A binder for this site on an NAD(P)H-binding protein from Sphingomonadales had to cope with mixed chemistry. Greasy side chains, which are best hidden from water, lay near arginines and exposed loop backbone, which need polar partners if they are buried. Every structure and outcome here was computed, with each edit's effect inferred from a predicted complex rather than measured.

The target sequence: MRIVMTGATGLVGGLLVHKLGEHDLSLVGRRPVADAPVRTKQLVGPIADWPKLVSQSSFDVAICCLGTTIRAAGSRVAFAAVDRDAVADFAAAARAAGARQFLMVSSVGASPEARNFYLKTKGEAEAAAQAAGFEQLDIFRPGLLRGHRTGKHRPGEAFMMAVSPITDLLTPHVFDQYRSIAAETVACAIAASIGREGSNTRILENRDMLRLAGIR

The starting binder, a 66-residue minibinder: GKKEKEKMKKAIIRIMALMRLVEALGNLYIEKEAKKKGLSKEEVEDEKNLLKDIRKQIDKKAKKLL

Here is the predicted structure of the unmutated complex.
């Protein structure tokens, strides 16, 4: 299948690009991906140019692994420009280029009604993808991503990780979607979902991704 | 029966009360870490809102069981 993908420099995206060897892969990004597989096409330019870059070809599937943090972006405005606005523009451009399936990485708890700004922004990005009108829309909402040993979590995340063993004893399976998940598992679940049957939107949480990756 | 359903409802209500306690303890932890790490008021608010969003999602799931 012809796949256009963005977010390949991220944790999940960086793993995913190496799982798509049977497909015709084009990467859209602000910088070249140094470790991209051989024969991967790269469409490099500022975010404002991404719709134009995508429009130069036709695609069957679009994958969005864009994600930053408010701290890494430097402000809430800069964060939303990437995690909401660029996602919306990429989804619209991919749909216009013929993509019928859109697979996106969001986050557990994402909602346009969320009080937390990060989760609200992710929810707004999901809504924009829904508005683009894909035949298949897969929204992956992982819990805490594991992949590198940087070790720093925000205080709320650290607290939930510390209390999760106790809360799991009292409320089995209630917190499954909030638990940590390997970025490799998320990437495997996305790869397994490419070309799926149906005409619907799916919300995939930790349990679904573990099942799709064959872990259980 | 009817007794078993009432026991289930009480257990669900206790779980919802537990989650509010977990949120309250988490907010105290966030305040302590904020002083230690020098977090801004905005960052503290976002961390507390994360815990509140999680608790509200759990409440929604629990209410469907009642």
């Amino acid at each position: 299948m012809r796949i256009v993908m963005t977010g390949a420099t991220g944790l999940v995206g960086g793993l995913l690009v190496h799982k798509l060897g049977e497909h015709d892969l084009s990467l859209v990004g602000r910088r070249p991906v140094a470790d991209a597989p051989v024969r991967t096409k790269q469409l490099v330019g500022p975010i404002a140019d991404w719709p134009k870059l995508v429009s130069q070809s036709s695609f069957d599937v679009a994958i969005c692994c864009l994600g930053t943090t408010i701290r890494a972006a430097g402000s809430r405005v800069a964060f939303a420009a990437v995690d909401r606005d660029a996602v919306a523009d990429f989804a619209a451009a991919a749909r216009a280029a013929g993509a019928r399936q859109f697979l996106m990485v969001s986050s557990v708890g994402a909602s346009p009604e969320a009080r937390n700004f990060y989760l609200k922004t992710k929810g707004e990005a999901e809504a924009a993808a829904q508005a683009a009108g894909f035949e298949q829309l897969d929204i992956f909402r992982p819990g805490l991503l594991r992949g590198h040993r940087t070790g720093k979590h925000r205080p709320g995340e650290a607290f939930m990780m510390a209390v999760s063993p106790i809360t799991d004893l009292l409320t089995p399976h209630v917190f499954d979607q909030y638990r940590s998940i390997a970025a490799e598992t998320v990437a495997c679940a996305i790869a397994a979902s490419i070309g799926r049957e149906g005409s619907n939107t799916r919300i995939l949480e930790n349990r679904d991704m573990l099942r799709l990756a064959g872990i259980r | 029966g009817k007794k078993e359903k009432e026991k289930m409802k009480k257990a669900i209500i206790r779980i919802m009360a537990l989650m509010r306690l977990v949120e309250a303890l988490g907010n105290l932890y966030i305040e302590k870490e904020a002083k230690k790490k020098g977090l801004s008021k905005e960052e503290v608010e976002d961390e507390k809102n994360l815990l509140k969003d999680i608790r509200k999602q759990i409440d929604k799931k629990a209410k469907k069981l009642l």

Each step made one edit to the parent, meaning the best design up to that point.

The first edit was L50Y, in the binder's second helix. The old leucine had no contacts to speak of, since the starting design could not be reliably placed on the target. With L50Y included, the binder was predicted to outbind its parent by a wide margin, and the edit was kept. The tyrosine lay against the target's N116, L119, G156 and E157. Its broad ring probably helped seat the binder by bridging these two stretches of the target.

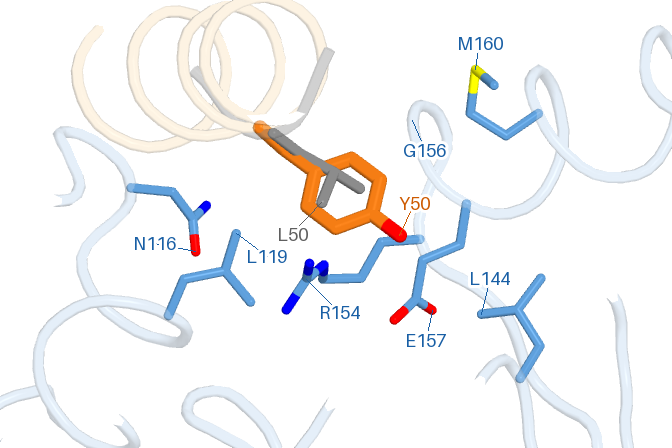
L50Y near target N116, L119, G156 and E157, with the old side chain in gray, the new one in orange and target residues in blue. Each close-up shows one of several predicted models, with close polar atoms joined by dashes; the text counts only contacts that most of the models share.

V22A shortened a first-helix valine that grazed the target's F159, M160, V163 and T167. According to the model, this likely had no effect on binding, so the parent stayed. Alanine just brushed F159, suggesting that such light contacts had contributed little.

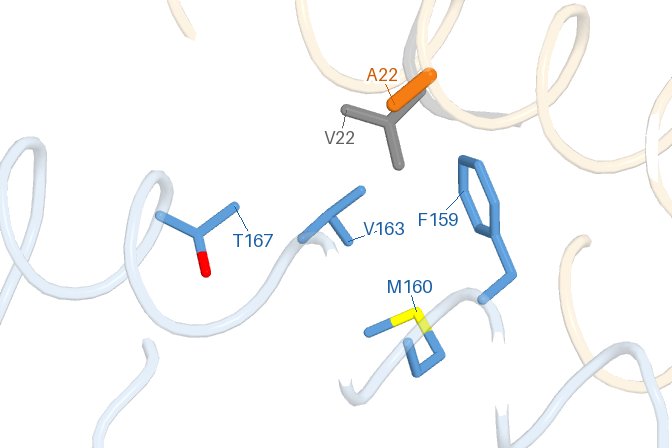
V22A with target F159, M160, V163 and T167.

Q57K replaced a second-helix glutamine that hydrogen-bonded to the target's Y178 and G109 backbone. The modeled complex suggested looser binding, and the edit was dropped. Lysine only skimmed those residues, while the binder's D46 lost its side-chain hydrogen bond to target N116. Glutamine's amide can both donate and accept hydrogen bonds, and a longer, donor-only side chain apparently could not stand in.

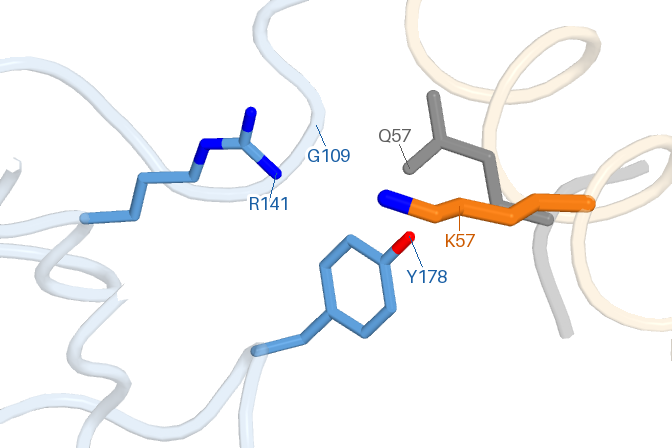
Q57K with target G109 and Y178.

K52R changed a second-helix lysine that rested against the target's R115 despite their shared positive charge. Applied to the parent, it favored binding in the prediction and was carried forward. Arginine had the same contact and the same charge, so the local chemistry did not explain the gain. Elsewhere, binder L18 reached target T167, and binder K56 no longer sat close to R115.

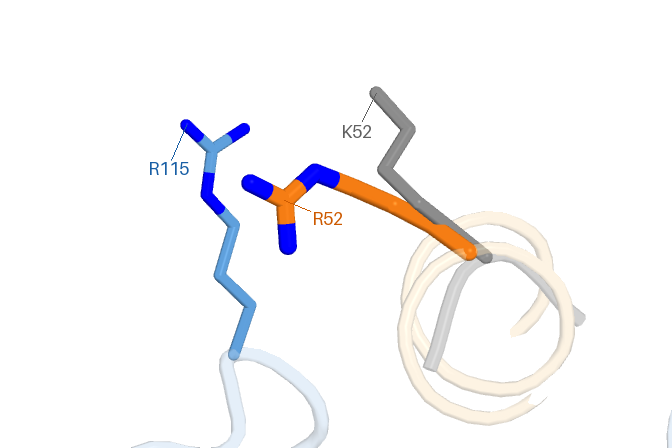
K52R with target R115.

I15F altered a first-helix isoleucine that touched the target's T171 and V174. Predicted affinity stood far above the parent's, and F15 joined Y50 and R52. The ring met T171, P172 and F175, and binder I12 also reached F175, though a few contacts elsewhere were lost. Aromatic rings sit well against proline and phenylalanine, which probably suited this loop.

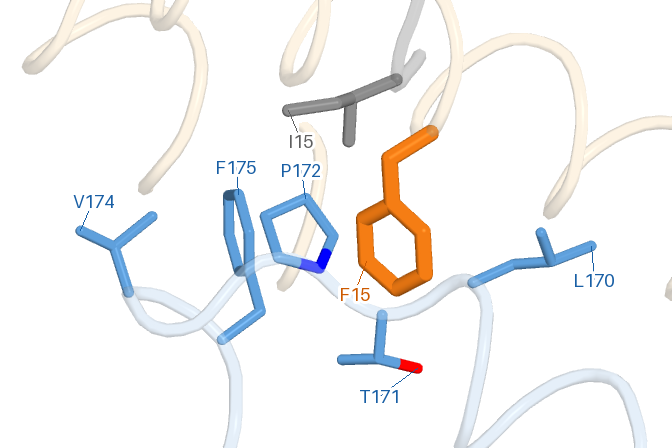
I15F with target T171, P172, V174 and F175.

R52K restored lysine in place of the arginine leaning on target R115. For this variant, computed affinity stayed level, and the parent retained R52. Lysine remained near R115 without nestling against it. Whatever advantage arginine had offered earlier was not evident with F15 present.

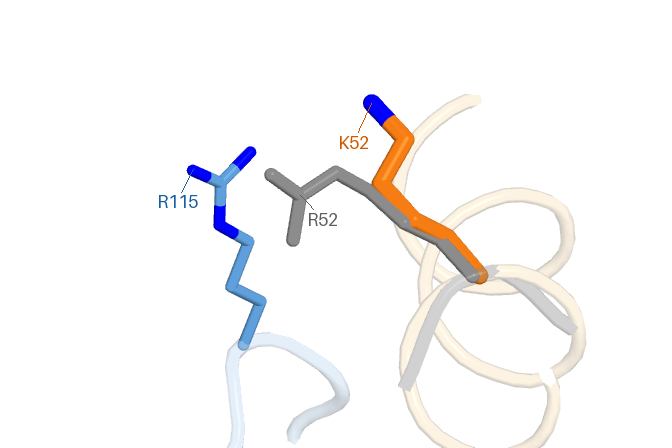
R52K with target R115.

E47K reversed the charge of a second-helix glutamate that formed a salt bridge with target R154, touched P155 and hydrogen-bonded to the G156 backbone. With this edit, the binder was expected to fall far short of the parent, and it was discarded. Lysine made only glancing contact with G156, and binder Y29 and I30 came away from P155. Facing R154 with a positive charge probably unsettled the whole patch.

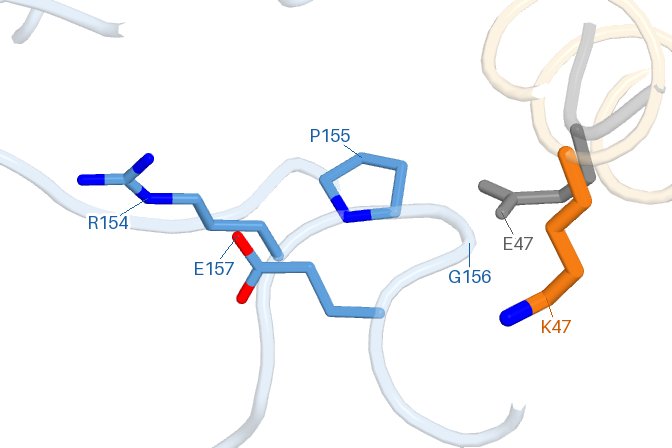
E47K with target R154, P155 and G156.

D46T edited the neighboring aspartate, which made a salt bridge with target R76 and hydrogen bonds to N116 and the F117 backbone. By the model's account, it likely weakened binding severely, and it was set aside. Threonine scarcely reached the target's I70 and R76. Though polar, it lacked the carboxylate that seemed to tie this network together, and a new salt bridge from binder E43 to target R71 did not compensate.

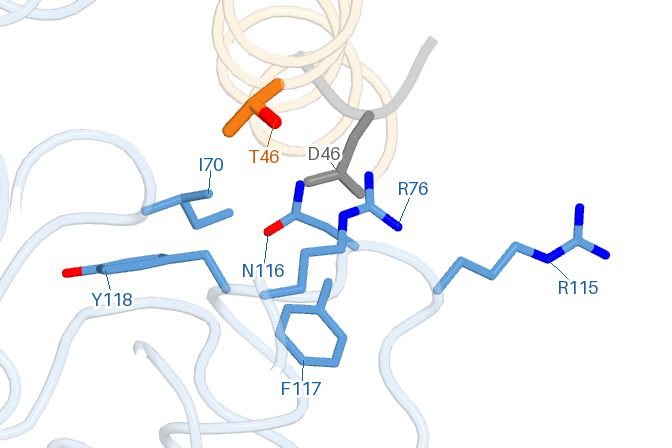
D46T with target I70, R76, N116 and F117.

F15Y added a hydroxyl to the ring lying against target T171, P172 and F175. The modeled complex indicated essentially unchanged binding, so F15 stayed. Tyrosine kept the same partners, suggesting that the ring did the work and the hydroxyl was simply tolerated.

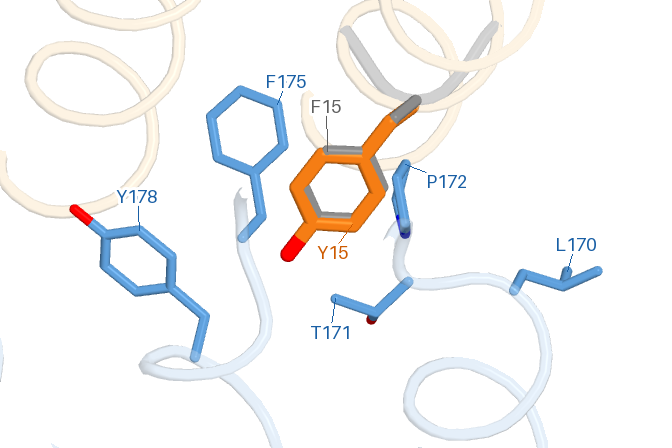
F15Y with target T171, P172 and F175.

M8A trimmed a first-helix methionine that just brushed target V174. The edit was predicted to be binding-neutral and was not adopted. Alanine had no lasting contact with the target, so this position appeared to be peripheral.

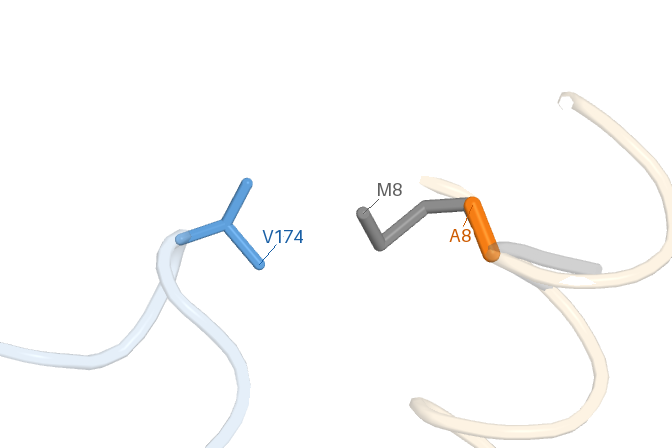
M8A with target V174.

F15A removed the ring that met target T171, P172 and F175. Modeled affinity stood far below that of the parent, which was retained. Alanine still touched T171, V174 and F175 but missed P172, and binder I12 lost its contact with F175. Both aromatic residues had reached P172, whereas isoleucine and alanine had not, so a broad ring was probably what this surface needed.

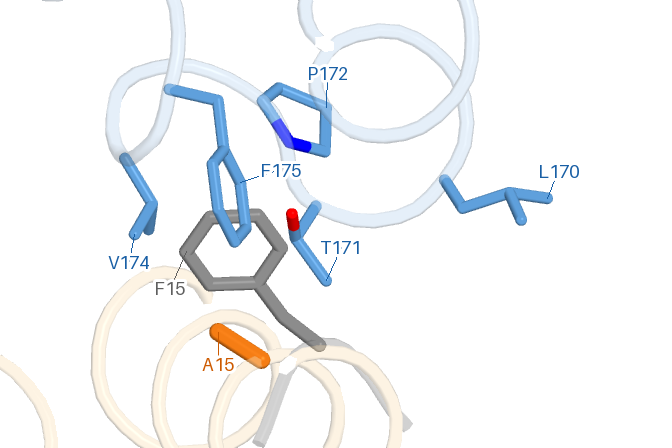
F15A with target T171, P172, V174 and F175.

D53P replaced a second-helix aspartate that lay against target A114, R115 and L119 and hydrogen-bonded to the backbone of R115 and N116. Predicted affinity fell sharply, and the edit was rejected. Proline kept only a faint contact with L119, and binder D46 lost hydrogen bonds to N116 and F117. Proline also tends to distort helices, so the missing carboxylate may not have been the only cause.

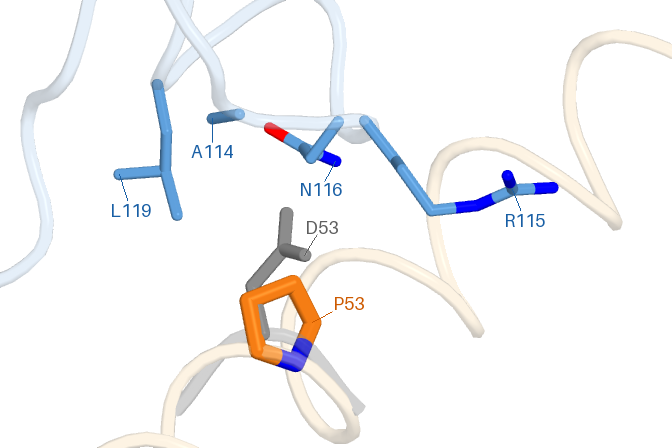
D53P with target A114, R115, N116 and L119.

E42M swapped out a second-helix glutamate that formed a salt bridge with target R76. With methionine there, the binder was expected to track the parent closely, and E42 stayed. Methionine still lay along R76. The salt bridge seemed dispensable, perhaps because binder D46 also paired with that arginine.

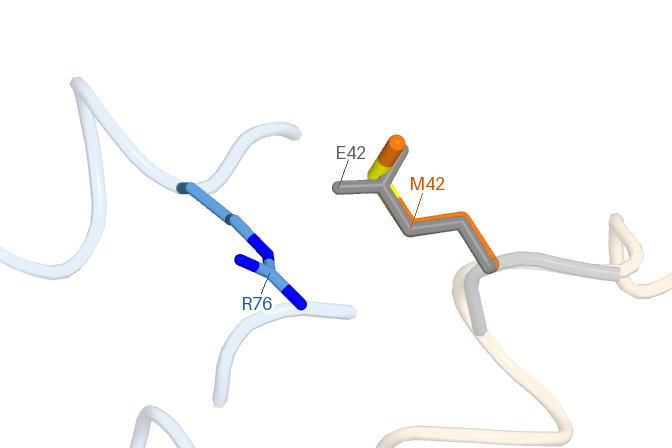
E42M with target R76.

D46F put an aromatic ring in place of the aspartate linking target R76, N116 and F117. The model pointed to much weaker binding, and the edit was dropped. Phenylalanine contacted target R154 instead, and binder E42 lost its salt bridge to R76. As with threonine, the likeliest problem was the loss of a compact, negatively charged hydrogen-bond acceptor.

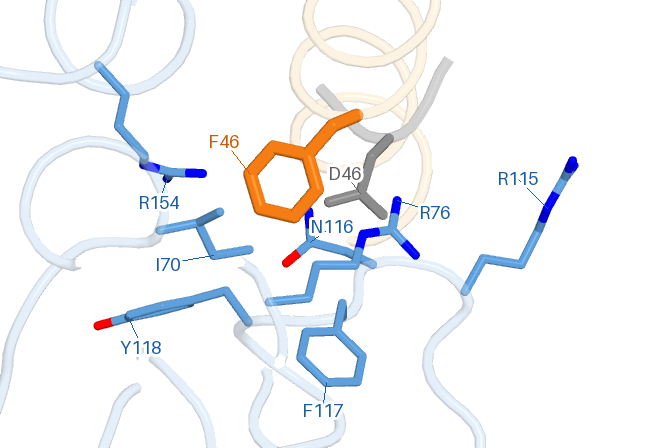
D46F with target R76, N116, F117 and R154.

A11W enlarged a first-helix alanine that grazed target P172. The edit was computed to be binding-neutral, leaving the parent in place. Tryptophan spread across L170, T171 and P172 and hydrogen-bonded to the L170 backbone. The contacts did not explain why this larger footprint brought no predicted gain.

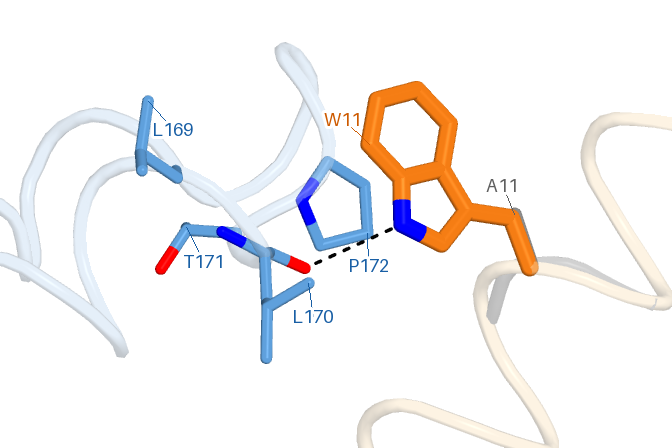
A11W with target L170, T171 and P172.

The best design overall was L50Y+K52R+I15F, which had a confidently modeled interface and was predicted to bind far better than the start.

Its sequence: GKKEKEKMKKAIIRFMALMRLVEALGNLYIEKEAKKKGLSKEEVEDEKNYLRDIRKQIDKKAKKLL

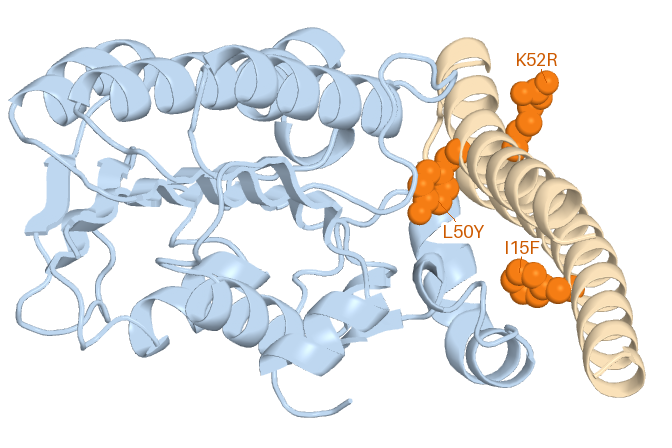
The final complex, with the target in pale blue, the binder in pale orange and side chains that differ from the start as orange spheres.

For this target, the predictions favored two aromatic anchors on the binder: tyrosine at 50, between target N116, L119 and G156, and phenylalanine or tyrosine at 15, against target T171, P172 and F175. They also favored keeping the second helix's polar contacts, with D46 meeting target R76, N116 and F117, E47 meeting R154 and G156, D53 meeting the R115 and N116 backbone, and Q57 meeting G109.

The predictions argued against a small side chain at binder position 15, threonine or phenylalanine at 46, lysine at 47 or 57, and proline at 53. Positions 8, 11, 22 and 42 tolerated the edits tried, and either arginine or lysine served at 52 once F15 was present. Above all, the models favored rings at the two anchors and carboxylates where target arginines and loop backbone lay together.